The target is the MD-2-related lipid-recognition domain-containing protein from Phaedon cochleariae.

Target sequence: MERVGACKEPYKAVETPLVNLKITHFNRTMKLLSYDVTFKRPIDENLECIIHVEKLTDLGWRKLLFLPKIRNICEFGMNYYRQQYIPLVTALGVVNPDKCPIPAGSYSLKNFPLDTSVTQNIPPLMRGRTVTTMILQEPKKKILVHCLEFTMIIE

Starting binder sequence: MTSEELIKEFKKLLKKIKDMTSKEVKEYFENNEEARELKEELDERANKDPKVFEKYVKVQAEVL

This is the structural model for those sequences.
């Protein structure tokens, strides 16, 4: 993983930005992620998550993967990616990490391990410089709640 | 339509757009209501059924 950070335009101005973002090296296959967030609203069924996965080529950005719009990121994490979701939200300080919604509040992640060895099963077409953009929004009022951008070099 | 039929139609759509840039794909969906409706229906089914989600993602590896 090369970079984690705030999104670029048009997703730059968000209700809940990342604060105190830090990535440190732990070893060859593991990095440690730290940040703070303050959500002014619960993370519930009223929010949806859009995920873009793109690769930079000589001809411009190309879509690598079309992910479904996620109707409830909390329930999606628990039901589809529980092994990754529960440790993350527990480390953030969510009181009942196996319950939805995630309450409004301040959460802090300290030195959370990102195991890059899990990328060994990525299809060859995703190799190269990829950018994943995760947009959390309230669709009725068009409120951008949170946005993350991940830049990875996958070999 | 069944989820399997929708995924088959989505695979055909992927083949049409596989060589497009992200900007061209955005314009394609903006100008093609049938493509938008297909994507929206598959999104809804993938949110309700992990097996549909898995197939939806997996078919993209076959084309992209």
């Amino acid at each position: 993983m090369e970079r984690v950070g705030a999104c670029k335009e048009p997703y730059k101005a968000v209700e809940t930005p990342l604060v105190n973002l830090k990535i440190t090296h732990f070893n060859r296959t593991m990095k440690l992620l730290s940040y703070d967030v303050t959500f002014k609203r619960p993370i519930d069924e009223n929010l949806e998550c859009i995920i873009h996965v793109e690769k930079l080529t000589d001809l411009g950005w190309r879509k690598l993967l079309f992910l479904p719009k996620i109707r409830n990121i909390c329930e999606f994490g628990m039901n589809y990616y529980r092994q990754q979701y529960i440790p993350l939200v527990t480390a953030l300080g969510v009181v009942n990490p196996d319950k939805c919604p995630i309450p409004a509040g301040s959460y802090s992640l300290k030195n959370f391990p990102l195991d890059t060895s899990v990328t060994q099963n990525i299809p060859p077409l995703m190799r190269g410089r990829t950018v994943t953009t995760m947009i959390l929004q309230e669709p009725k009022k068009k409120i951008l709640v949170h946005c993350l951008e991940f830049t990875m070099i996958i070999e | 339509m069944t989820s399997e039929e929708l995924i088959k139609e989505f695979k055909k759509l992927l083949k049409k757009i596989k060589d497009m840039t992200s900007k061209e794909v955005k314009e394609y969906f903006e100008n093609n209501e049938e493509a938008r409706e297909l994507k929206e229906e598959l999104d809804e089914r993938a949110n309700k059924d992990p097996k549909v989600f898995e197939k939806y993602v997996k078919v993209q590896a076959e084309v992209l």

All structures and binding effects here were computed, and would need experiments to confirm them.

Per the model, Asp43Gly+Asn47Pro probably lowered affinity sharply. In the binder's third helix, Asp43 had packed against target Pro68 and hydrogen-bonded to the Lys69 backbone, while Asn47 had bonded to the target's Lys69, Arg71 and Tyr80. The mutant had no reliable bound structure. Glycine and proline lack those polar side chains and tend to destabilize helices, so either could have been responsible.

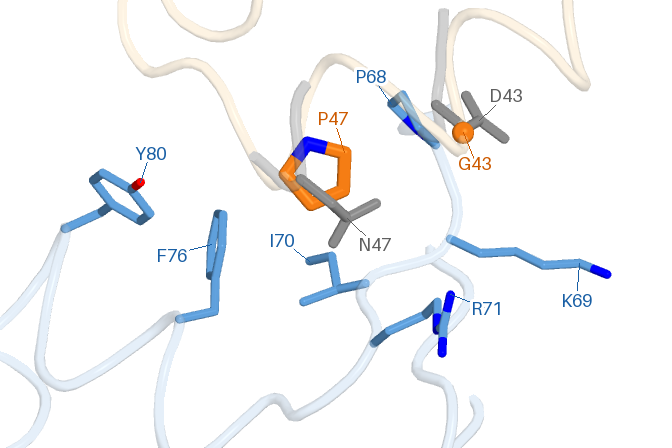
Asp43Gly+Asn47Pro near target Pro68, Lys69, Arg71 and Tyr80, with old side chains gray, new ones orange and target residues blue. Each close-up shows one of several predicted models, with close polar atoms joined by dashes; the discussion ignores those that don't recur across predictions.

For Glu40Asp, the prediction was weaker binding. Neither residue made lasting contact with the target, but nearby binder Lys39 and Asp43 lost their hydrogen bonds to the target backbone. Aspartate suits helices less well than glutamate and may have unsettled this part of the third helix.

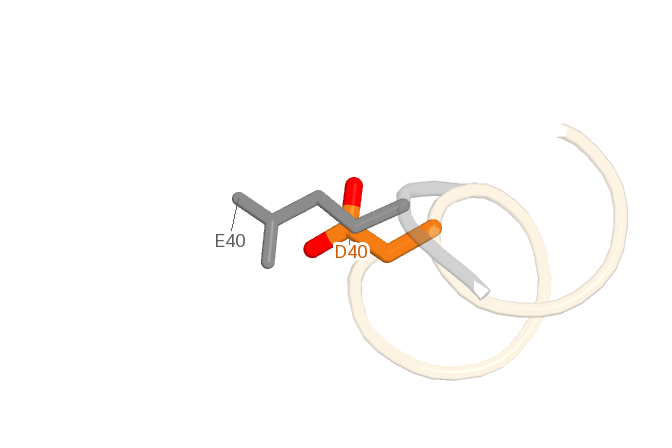
Glu40Asp, with no target residue near enough to draw.

Lys55Glu left the binder with about the same predicted affinity. This fourth-helix position stayed clear of the target before and after, which probably explains why reversing its charge mattered so little. The starting design remained the incumbent.

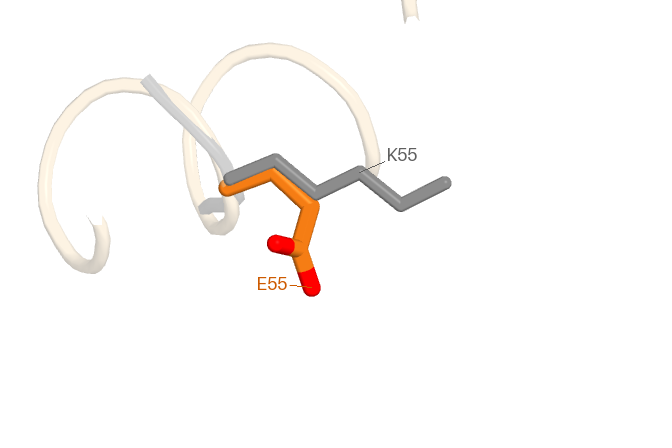
Lys55Glu, with no target residue within drawing range.

According to the model, Leu64Phe probably did little to affinity. The binder's last residue rested against target Phe66 in both forms. An aromatic ring apparently offered nothing beyond leucine's hydrophobic contact, and the mutation was not kept.

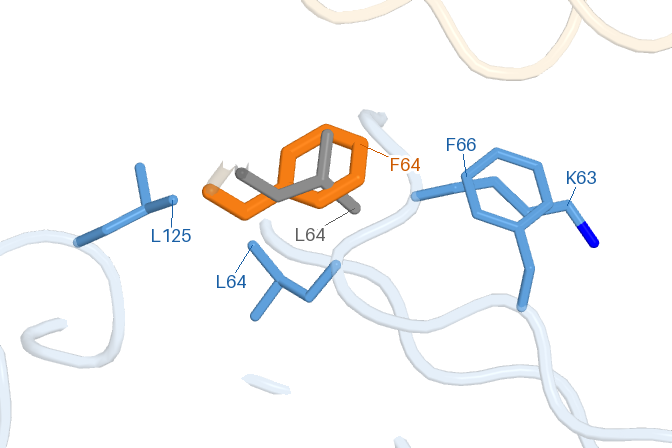
Binder Leu64Phe beside the target's Lys63, Leu64, Phe66 and Leu125.

The computed call for Met20Trp+Pro50Ile was a steep fall in binding. Binder position 20, in a loop, only grazed target Arg62 with either side chain. In the fourth helix, Ile50 packed against target Tyr80 as proline had. However, the binder shifted on the target, and its Ala46, Asp49 and Phe53 all lost contacts with Tyr80. Either mutation might have caused the shift.

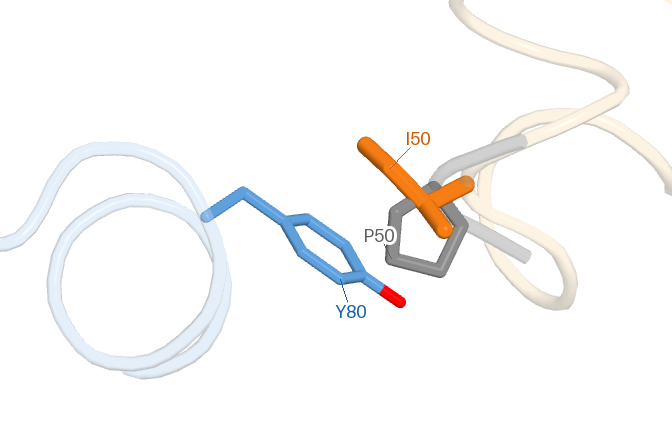
The Pro50Ile half of the pair, beside target Tyr80.

Glu44Ser+Tyr56Leu was expected to leave the binder holding on far less tightly. In the third helix, serine gave up Glu44's salt bridge to target Arg71. In the fourth, leucine scarcely reached target Pro68, against which Tyr56 had packed. Aromatic rings fit well against proline, so both losses were plausibly costly, though their shares could not be separated.

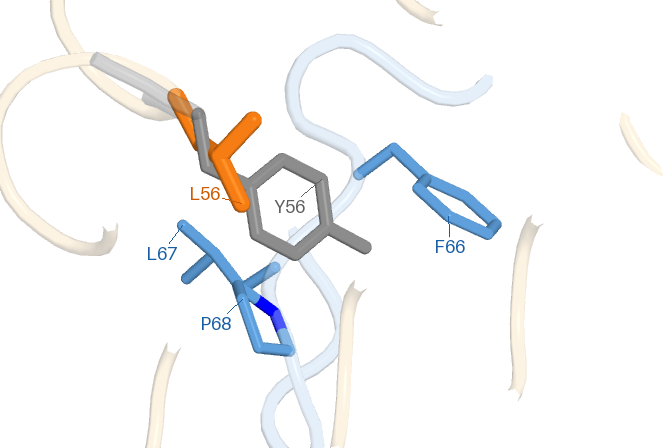
Tyr56Leu with target Phe66, Leu67 and Pro68.

Per the model, Asp43Val probably reduced affinity greatly. Valine still packed against target Pro68, but had no polar group to bond with the Lys69 backbone. Farther off, binder Ser22 lost contacts with target Glu54 and Trp61. Together with the earlier glycine mutant, this suggested that position 43 needed a hydrogen-bond acceptor as well as bulk.

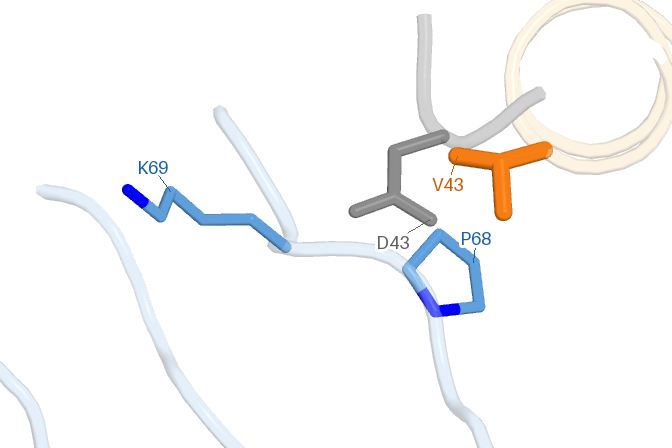
Asp43Val next to target Pro68 and Lys69.

For Pro50Lys, the modelled call was stronger binding. Near the start of the fourth helix, lysine preserved the packing against target Tyr80 and added a hydrogen bond to it through the binder's backbone. Its flexible chain may have let the backbone settle more favorably. Simply removing proline may not be enough, since isoleucine had made no such bond, albeit alongside another mutation. This mutant became the incumbent.

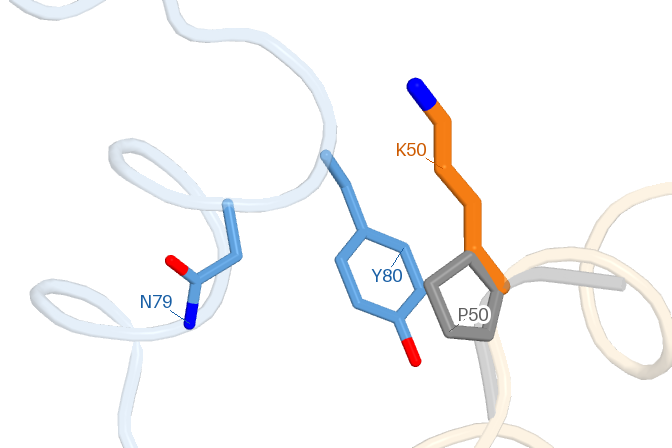
Pro50Lys alongside target Asn79 and Tyr80.

Ser22Asp+Asn47Asp left the binder with much weaker predicted binding than the new incumbent. In the second helix, Ser22 had hydrogen-bonded to target Glu54 and the backbones of Trp61 and Lys63. Asp22 merely brushed target Arg62 and Lys63, perhaps repelled by Glu54. Asp47 gained a salt bridge to target Arg71 but lost asparagine's bonds to the Lys69 and Arg71 backbones. Unlike an amide, a carboxylate cannot donate hydrogen bonds, so both mutations may have contributed.

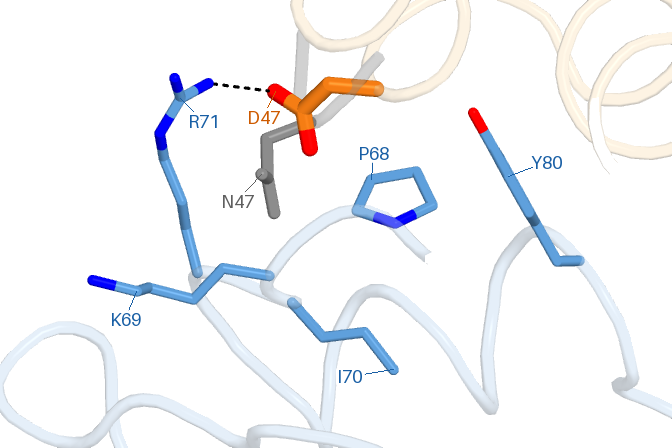
Asn47Asp among target Pro68, Lys69, Ile70, Arg71 and Tyr80.

The model indicated that Ser22His probably lowered affinity. Histidine made only glancing contact with target Lys63, and serine's hydrogen bonds and packing against target Trp61 disappeared. Since neither histidine nor aspartate reproduced them, this site seemed to need a small hydroxyl that could sit close to the target's strands.

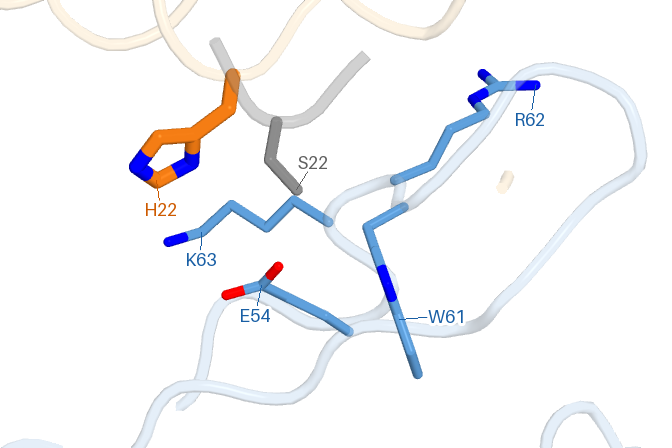
Ser22His with target Glu54, Trp61, Arg62 and Lys63.

The prediction for Gln60Leu was that binding went down. In the fourth helix, glutamine had packed against target Leu65 and Phe66 and hydrogen-bonded to the Phe66 backbone. Leucine touched target Phe66, Leu67 and Leu125 but could not make that bond, and binder Ser22 also lost hydrogen bonds. Even hydrophobic surroundings expose polar backbone groups, and glutamine apparently served both kinds of surface.

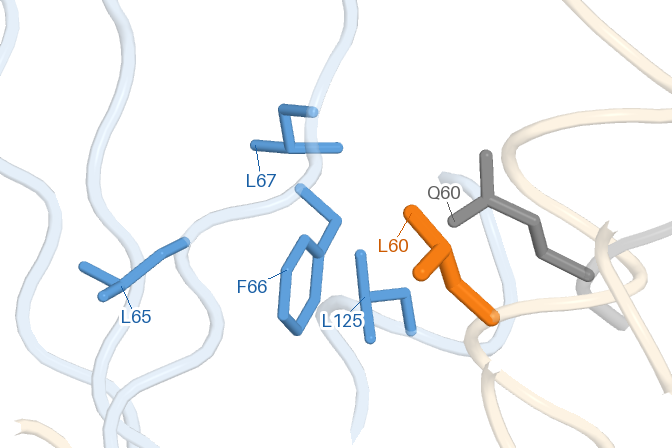
Gln60Leu amid target Leu65, Phe66, Leu67 and Leu125.

Lys39Leu was expected to loosen the binder's grip. Lysine had reached from the third helix to hydrogen-bond with the backbone of target Leu67, whereas leucine made no stable contact. The bond from binder Asp43 to target Lys69 and the salt bridge from binder Glu44 to target Arg71 also vanished, suggesting that these polar contacts supported one another.

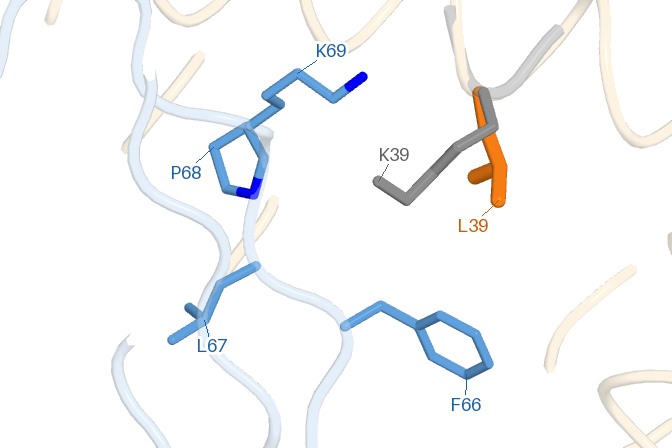
Lys39Leu near target Phe66, Leu67, Pro68 and Lys69.

Per the model, Arg45His+Phe53Tyr probably raised affinity. Position 45, in the third helix, had no regular target contact in either form. In the fourth helix, Tyr53 retained phenylalanine's packing against target Pro68, Phe76, Tyr80 and Tyr81, and added a hydrogen bond to Tyr81. The new hydroxyl was the likelier source of the gain, although neither mutation was tried alone. Both joined Lys50 in the incumbent.

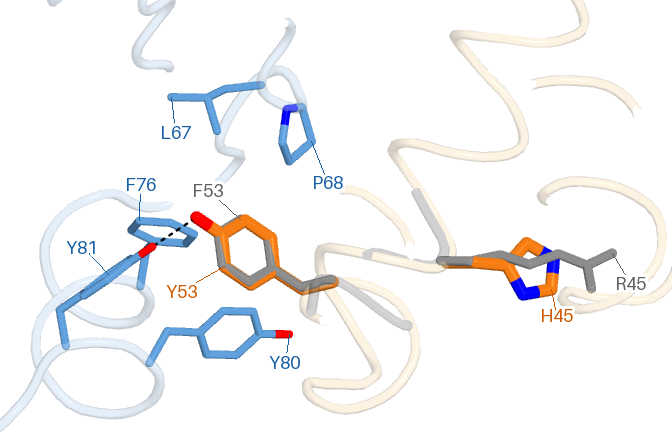
Arg45His+Phe53Tyr, with target Leu67, Pro68, Phe76, Tyr80 and Tyr81.

For Met20Asp, the computed verdict was a large drop in binding. Methionine had only skimmed target Arg62, and aspartate made no lasting contact, so direct interactions explained little. Nearby, however, binder Lys18 lost its bond to target Arg62, and binder Ser22 lost bonds to target Glu54 and Trp61. Methionine may have shaped the loop that positioned both, which would also fit the earlier tryptophan mutant.

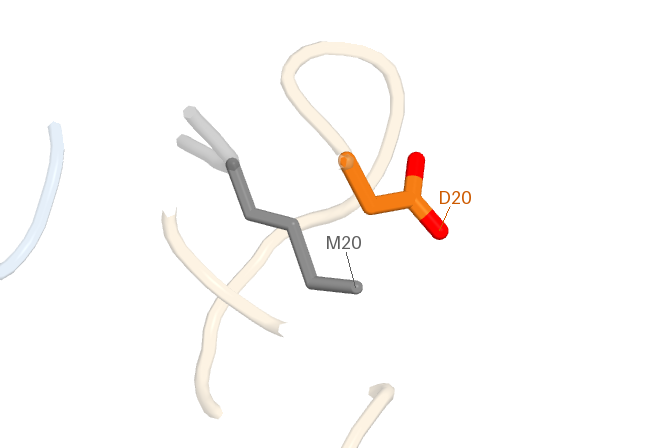
Met20Asp, with the old binder overlaid on the new pose and no target residue near enough to draw.

Ala46Ile+Val57Leu was predicted to leave the binder attached about as tightly. In the third helix, Ile46 kept alanine's packing against target Pro68 and its backbone-mediated bond to Tyr80. In the fourth, Leu57 stayed at the fringe of target Leu65 and Leu67, and also brushed Tyr81. The added bulk seemed to bring no net benefit, and the incumbent stood.

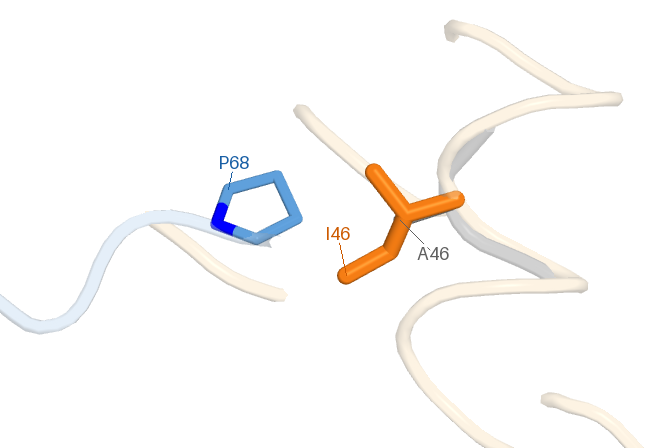
The Ala46Ile half of the pair, beside target Pro68.

By the model's estimate, Tyr53Pro probably cut affinity severely. Tyrosine had nestled among target Pro68, Phe76, Tyr80 and Tyr81, and with proline no dependable complex emerged. Losing the ring and its hydroxyl, perhaps while distorting the fourth helix, was the likely cause.

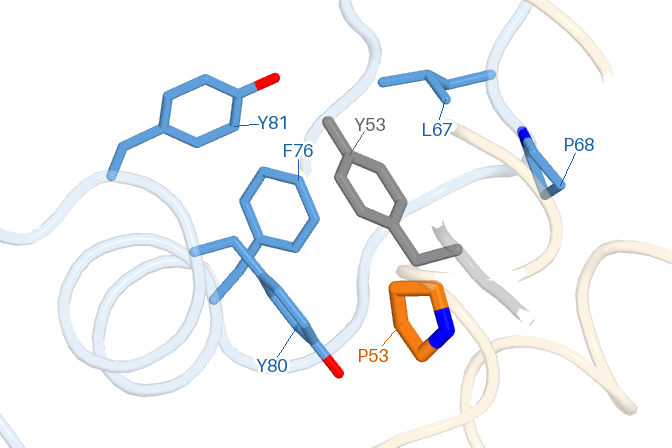
Tyr53Pro with target Leu67, Pro68, Phe76, Tyr80 and Tyr81.

The best design overall carried Arg45His+Pro50Lys+Phe53Tyr. It was predicted to bind far better than the starting design, with a confidently modelled interface.

Final binder sequence: MTSEELIKEFKKLLKKIKDMTSKEVKEYFENNEEARELKEELDEHANKDKKVYEKYVKVQAEVL

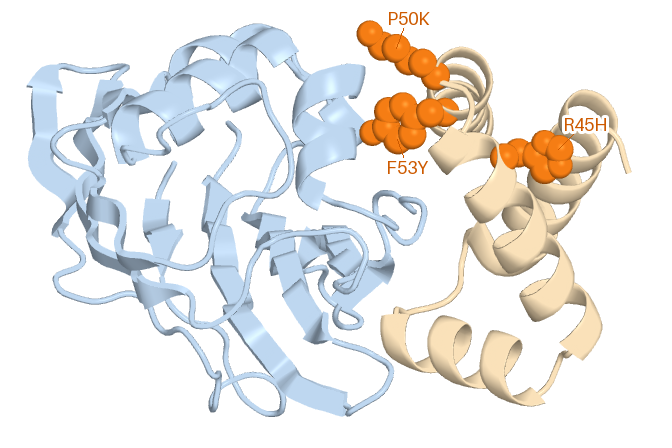
The final complex, with the target pale blue, the binder pale orange and side chains that differ from the start as orange spheres.

For this target, the predictions favored a binder that covered hydrophobic side chains while hydrogen-bonding to the backbone beside them. Binder Leu14, Ile17, Val25 and Leu64 gathered around target Phe66, and Tyr56 lay against target Phe66, Leu67 and Pro68. The cluster of target Pro68, Phe76, Tyr80 and Tyr81 favored an aromatic ring at binder position 53, probably tyrosine, with lysine at position 50 against Tyr80.

The favored polar residues were a small serine at binder position 22, facing the target's strands, and Lys39, Asp43, Asn47 and Gln60, which bonded to the target's loop backbone. Binder Glu44 supplied an acidic partner for target Arg71. The predictions argued against making these polar residues hydrophobic, enlarging position 22, or putting proline or glycine at helical contact positions. Extra bulk at positions 46, 57 and 64 offered little, while binder Met20 and Glu40 appeared worth keeping despite having almost no contact with the target.